Interviewer: What surface of the target does the binder cover?

Designer: The target is a bacterial phosphoesterase. The binder, a nanobody, lies along its C-terminal strand and reaches neighbouring strands, loops and a helix. All structures and effects here come from computer prediction, not measurement.

Interviewer: Here is the target: MLIGLISDTHGLLRPEALAALQGCERIIHAGDIGKPAVLDGLRALAPVDAIRGNIDTADWAQALPDRLDLQVGDLRVHVLHDLKELDIDPQAAGIDVVIAGHSHQPNIERRDGVLYINPGSAGPRRFRLPISLALLRPEGGNAQAELIRLD

And the starting nanobody: QVQLQESGGGLVQAGGSLRLSCAASGRTFSTSAMGWFRQAPGKEREFVAAISSIDGRTKYVDSVKGRFTISRDNSKNTVYLEMNSLKPEDTAVYYCGAMLLTVLRHYREEDVDYWGQGTQVTVSS

Folding the sequences together gives this model.
Amino acid sequence: MLIGLISDTHGLLRPEALAALQGCERIIHAGDIGKPAVLDGLRALAPVDAIRGNIDTADWAQALPDRLDLQVGDLRVHVLHDLKELDIDPQAAGIDVVIAGHSHQPNIERRDGVLYINPGSAGPRRFRLPISLALLRPEGGNAQAELIRLD
Amino acid sequence: QVQLQESGGGLVQAGGSLRLSCAASGRTFSTSAMGWFRQAPGKEREFVAAISSIDGRTKYVDSVKGRFTISRDNSKNTVYLEMNSLKPEDTAVYYCGAMLLTVLRHYREEDVDYWGQGTQVTVSS
């Protein structure tokens, strides 16, 4: 089971992102989608779970939640746009993976048994930040993740 | 800081085989792509092979496809390069590299975040 993690597309769905997501069984978008066409393009590859980010204020985005709690294989996954707004203790809540965007800074870090992933931005280039997304693979209650640079 | 330690280099006759190992210290191994680069005398360091952290996907430069095999053992934090049907053109210093972000294009030196010290491979005719 291979899960695509993408964020901060800001209305742009790059061909390189679609290539990197080939073979994913699910895609999670961590917000700042920008346009509904981004979701449409991702949905052509796999089912998409998405949250709103800071810029997703138009009517089409009102049906999207601000946060998600998902079961992905044996993993409990919590999705929010800005990690600074995390208001739960993921370990105490039994969460295995926290996915966030917003900063456009790709990162994978494990803290207290919880895997924190920021896929970075797959959208338009912001100064010196990389263009990226991530992949997630559940393995028997554990998680492996990888950052993929698109630029 | 991450340290990478290569071993297994040496002198071998053309047509022979060698197995290179790269032991990683630190916690970047499980989330990093790992790769091998080589530098022949008077040449720039070039990409040889890479293996992803997530599903074992591999990439090879065309000149080694079918002869070299990259693998990883996450339990030992070690990446391997099995080199078969060696040619004199494979003579180089071989470097292990860790890439925090993988790329879809061919890897370049600039994509590597941490380097090993290198191990010499010499293939005689």

Numbering is sequential along each chain, with no antibody scheme. How are changes compared?

Designer: Each round makes one nanobody change to the parent sequence, the best so far. Only an improvement replaces it.

Interviewer: What would you expect F29Y, in CDR1, to do to binding?

Designer: Probably weaken it greatly. F29 has no steady target contact, and with tyrosine the model cannot place the nanobody reliably. The contacts don't explain why.

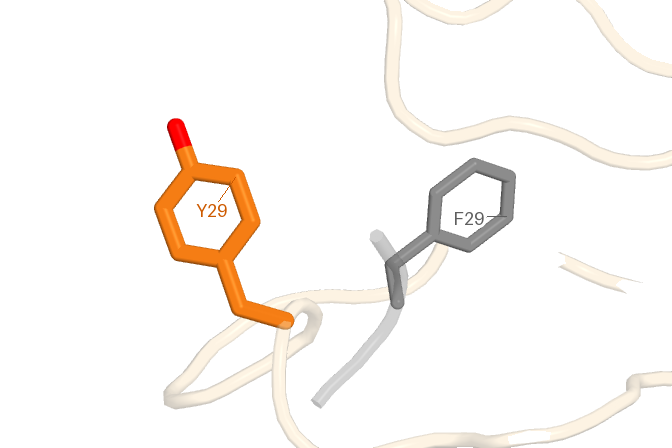
F29Y overlaid on the parent's pose, old side chain gray and new orange, with no target residue (blue elsewhere) near enough to draw. Only one of the repeated predictions is pictured each time, with dashes for its possible hydrogen bonds; the description keeps to bonds found in a majority of the models.

Interviewer: Is binding preserved, improved or reduced following R57K, in CDR2?

Designer: Sharply reduced, in the prediction. R57 forms a salt bridge with target E146. Lysine keeps the charge but gives no dependable pose, so arginine's reach or shape may matter.

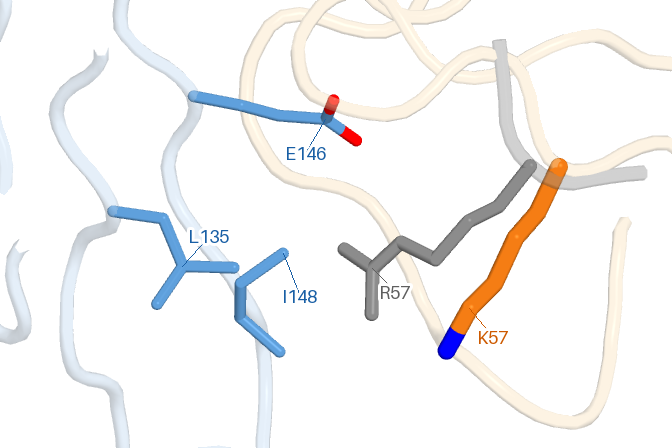
R57K beside target L135, E146 and I148.

Interviewer: What's the likely effect of R105L, in CDR3?

Designer: Likely a large loss. R105 only grazes target D151, yet with leucine the placement becomes uncertain. So faint a contact hardly explains that.

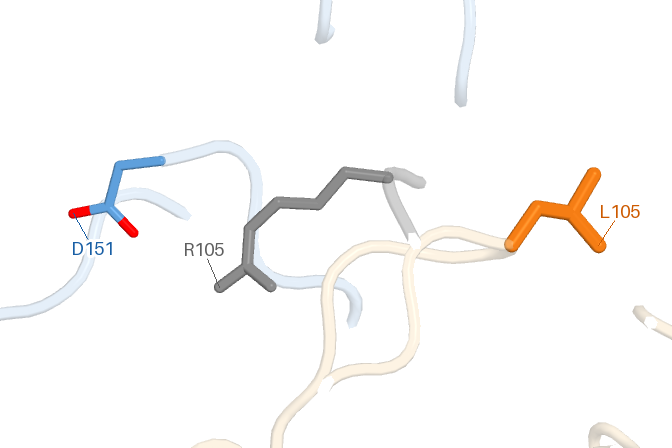
R105L overlaid on the parent's pose, near target D151.

Interviewer: What do you expect from L101M, also in CDR3?

Designer: Probably stronger binding. Leucine rests against target P130 and R149; methionine keeps both and adds P106 and L147. Its longer, flexible chain seems to fill this largely nonpolar patch better. It joins the parent sequence.

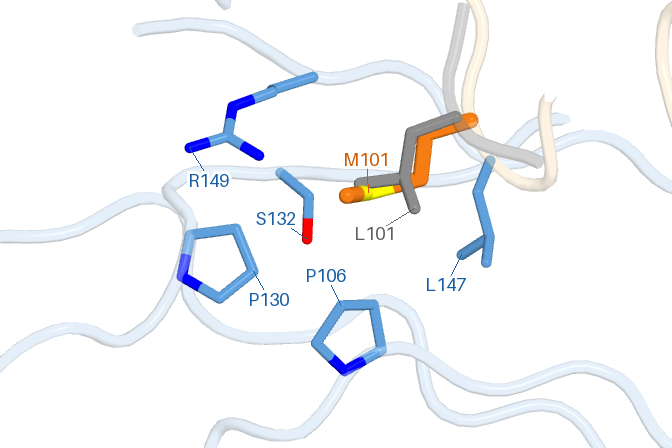
L101M among target P106, P130, S132, L147 and R149.

Interviewer: Does T102S, next door, preserve, improve or reduce binding?

Designer: The prediction improves, so we keep it. Both residues pair their backbone with target L147 and R149, like an added strand. Serine also hydrogen-bonds to target E146, which threonine in this parent only rests against, and nanobody L104 gains contact with target A19. Shedding a methyl may let the hydroxyl settle closer.

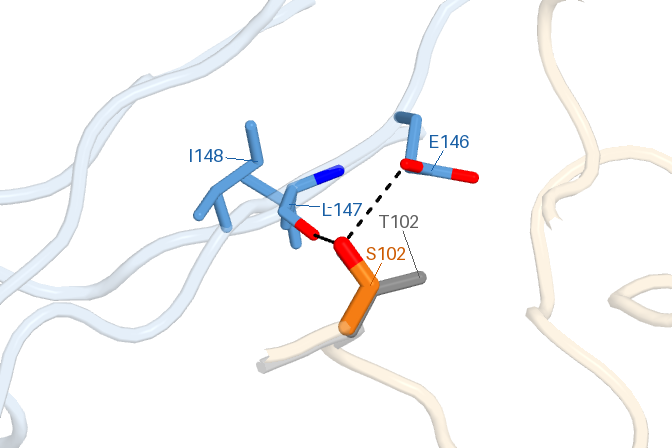
T102S against target E146, L147 and I148.

Interviewer: What is R57L likely to do?

Designer: Likely weaken binding considerably. R57 now only brushes target L135 and E146, and leucine makes no lasting contact. Nanobody S53 gains a hydrogen bond to the target's A145 backbone, but L104 leaves A19. Positive charge near E146 may help even without a firm bridge.

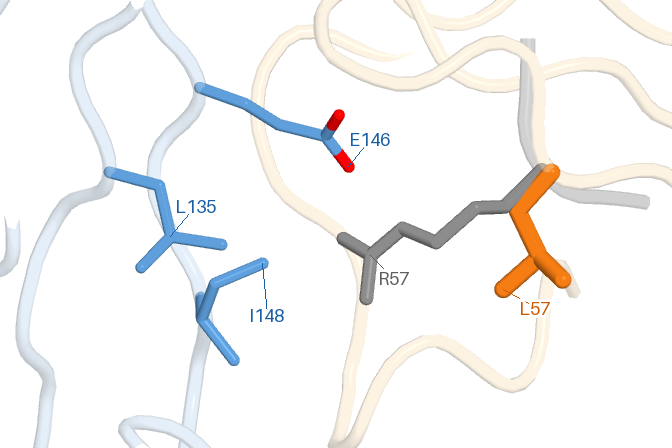
R57L near target L135, E146 and I148.

Interviewer: What would you expect of V103N, in CDR3?

Designer: Probably much weaker binding. Either side chain just skims target R149, but neighbouring S102 loses a hydrogen bond to the target's L147 backbone, and L104 loses A19. Valine favors an extended backbone, so it may hold this stretch in shape.

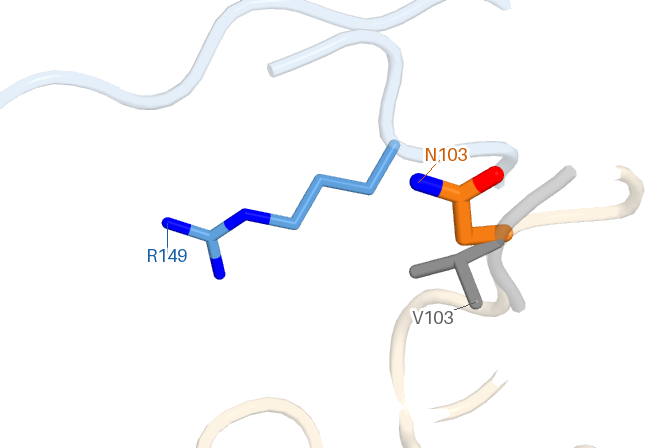
V103N beside target R149.

Interviewer: Is binding preserved, improved or reduced with R57G?

Designer: Greatly reduced, by the model. The light contacts with target L135 and E146 vanish, and nanobody L104 again leaves A19. Since lysine and leucine also fare badly, arginine's length and charged head may be needed together.

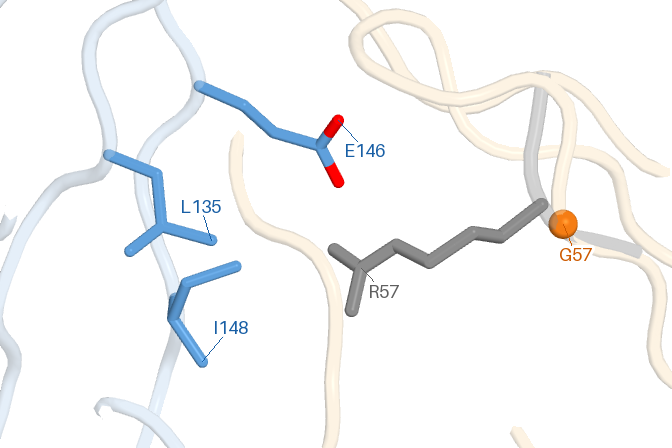
R57G near target L135, E146 and I148.

Interviewer: What's the likely effect of F29Y on the present parent?

Designer: Likely a gain, and it is carried forward. Phenylalanine has no steady contact, whereas tyrosine lies against target I108, E109 and R110, a mixed patch suiting a ring with a polar tip. Nanobody S32 also engages E146 and L147, although T31, S53 and I54 each lose a contact. Perhaps the two CDR3 changes now anchor the nanobody enough for tyrosine to help.

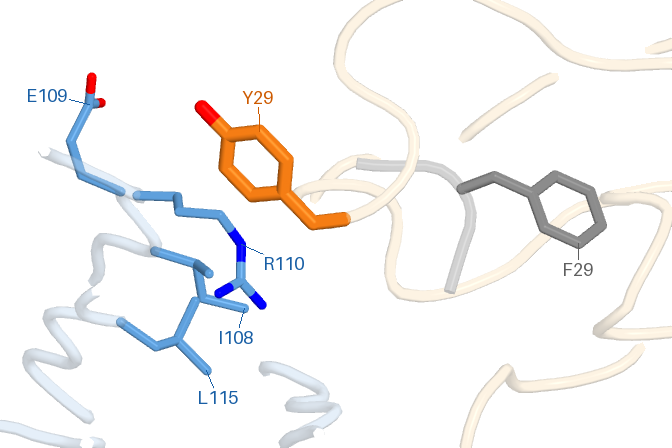
F29Y with target I108, E109, R110 and L115, the old binder overlaid on the new pose.

Interviewer: What should S32K, in CDR1, do to binding?

Designer: Probably weaken it severely. Serine sits against target E146 and L147 and hydrogen-bonds to the L147 backbone. Lysine yields no trustworthy pose, presumably being too long for the space despite the nearby acid.

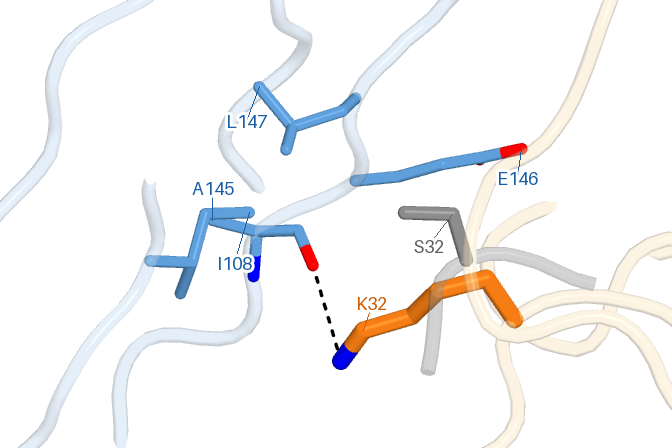
S32K beside target I108, A145, E146 and L147.

Interviewer: Does D55G, in CDR2, preserve, improve or reduce binding?

Designer: It is predicted to reduce it. Glycine removes a negative charge close to target E146 and just grazes R137. Nanobody S53 regains its hydrogen bond to E146, but Y29 loses its whole patch. A looser loop may cost more than the repulsion does.

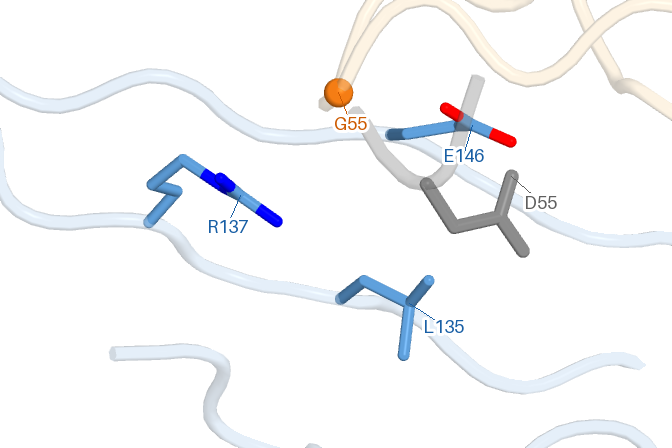
D55G near target L135, R137 and E146.

Interviewer: What's the likely effect of L104Y, in CDR3?

Designer: Likely no real change, so leucine stays. It touches target E16, A20, I148 and L150 and pairs its backbone with R149. Tyrosine retains only A20 and I148, which may be the contacts that count.

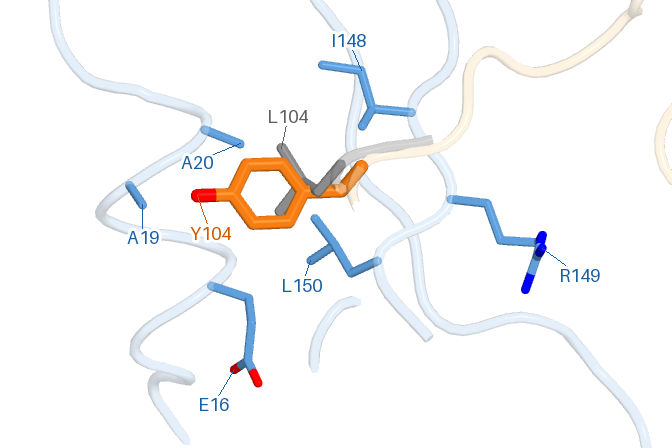
L104Y among target E16, A19, A20, I148, R149 and L150.

Interviewer: What would you expect S102D to do?

Designer: Probably weaken binding a great deal. Backbone pairing survives, but serine's hydrogen bond to target E146 gives way to two negative charges side by side. The nanobody shifts, plausibly from repulsion, and its Y29, S32 and I54 each lose a contact.

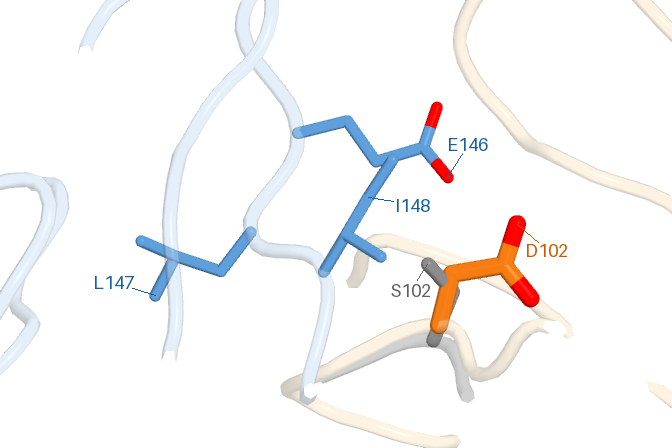
S102D against target E146, L147 and I148.

Interviewer: Is binding preserved, improved or reduced following I54E, in CDR2?

Designer: Reduced, according to the prediction. Isoleucine spans target L135 to R137 and Q144 to E146. Glutamate keeps the backbone hydrogen bonds and forms a salt bridge with R137, but gives up L135 and L136, while nanobody L104 loses I148. The bridge apparently cannot repay the lost nonpolar contact.

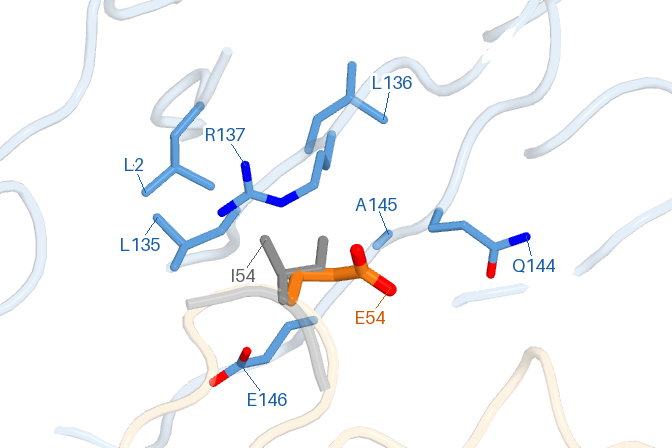
I54E among target L2, L135, L136, R137, Q144, A145 and E146.

Interviewer: What is the likely result of S102I?

Designer: Likely a heavy loss. The backbone still pairs, but without a hydroxyl the side-chain hydrogen bonding at target E146 and L147 disappears. Nanobody S32, I54 and L104 lose contacts too, suggesting crowding.

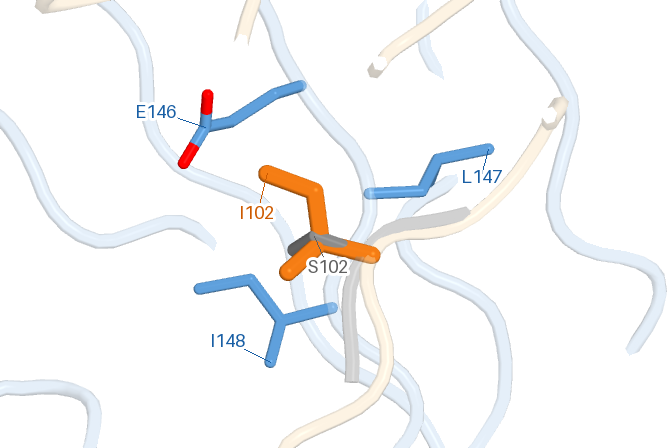
S102I beside target E146, L147 and I148.

Interviewer: And what do you expect from S102V?

Designer: Probably far weaker binding. Valine adds contact with target I148 but forfeits the same hydrogen bonds. Nanobody I54 trades Q144 and A145 for L2, and L104 leaves A20. Valine is about threonine's size, so the missing hydroxyl seems important as well as bulk.

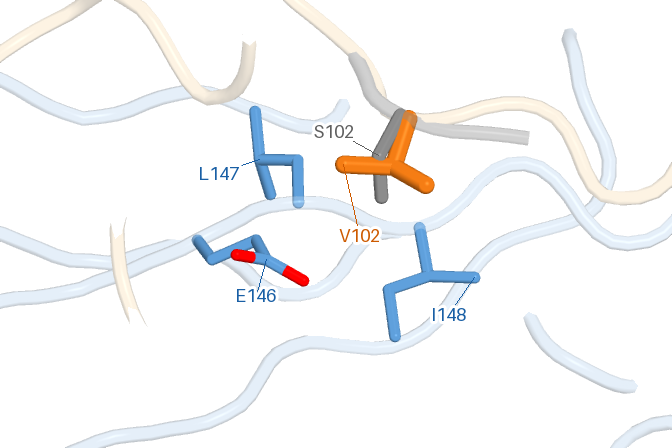
S102V beside target E146, L147 and I148.

Interviewer: Does R105Y preserve, improve or reduce binding?

Designer: Predicted binding is about preserved, and arginine stays. R105 now forms a salt bridge with target E16; tyrosine rests against E16 instead, while nanobody L104 loses I148. The charge looks dispensable here, though leucine fares badly in the starting sequence.

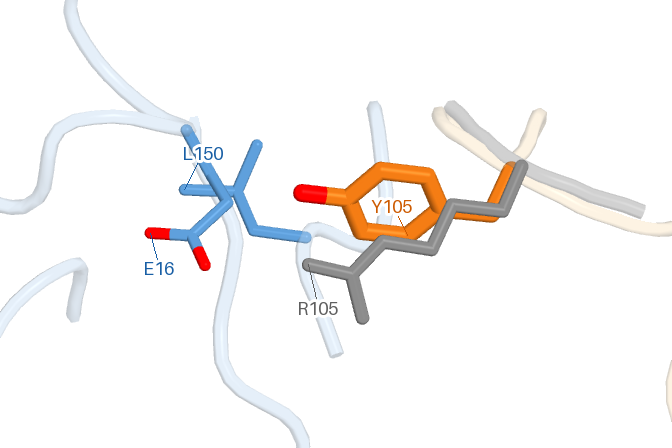
R105Y near target E16 and L150.

Interviewer: What's the likely effect of V103W?

Designer: Likely a loss. Valine now rests on target R149, and tryptophan keeps that contact and adds D151. The contacts don't explain the drop, but as with asparagine, valine may shape the backbone better.

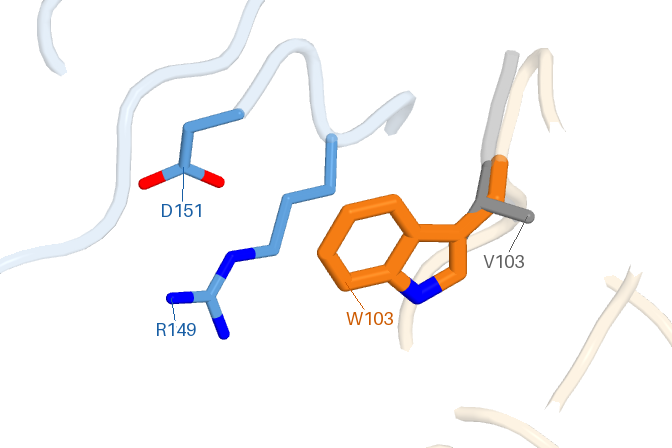
V103W beside target R149 and D151.

Interviewer: Which design comes out best?

Designer: The one carrying L101M, T102S and F29Y. It is predicted to bind far better than the start, with a confidently modelled interface.

Its sequence is: QVQLQESGGGLVQAGGSLRLSCAASGRTYSTSAMGWFRQAPGKEREFVAAISSIDGRTKYVDSVKGRFTISRDNSKNTVYLEMNSLKPEDTAVYYCGAMLMSVLRHYREEDVDYWGQGTQVTVSS

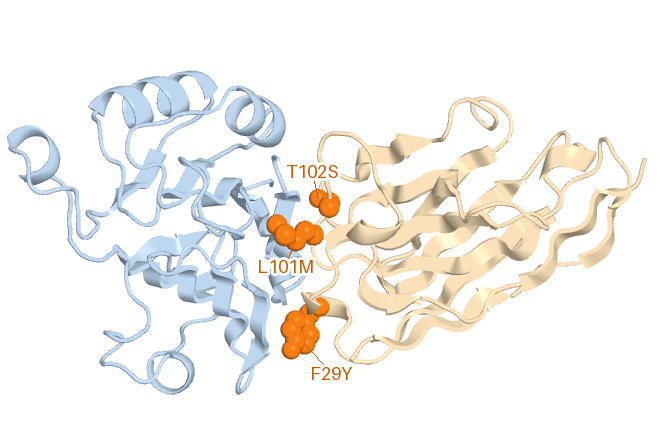
The final complex, target pale blue and nanobody pale orange, with the changed side chains as orange spheres.

Interviewer: What does this target want from a binder?

Designer: The predictions favor CDR3 backbone pairing along target L147 to R149. Around that, they favor flexible, nonpolar methionine at nanobody position 101, a small hydroxyl at 102 facing target E146, and compact valine at 103. Positions 104 and 105 each tolerate tyrosine.

In CDR2, they favor nonpolar I54 over target L135 and L136, with D55 and R57 retained. In CDR1, they favor small S32, and Y29 against target I108 to R110, though tyrosine helps only with the CDR3 changes in place.

They argue against acidic or nonpolar branched side chains at 102, lysine at 32, and trading nonpolar contact at 54 for a salt bridge. They also discourage treating a lightly touching residue, such as R57 or V103, as free to change.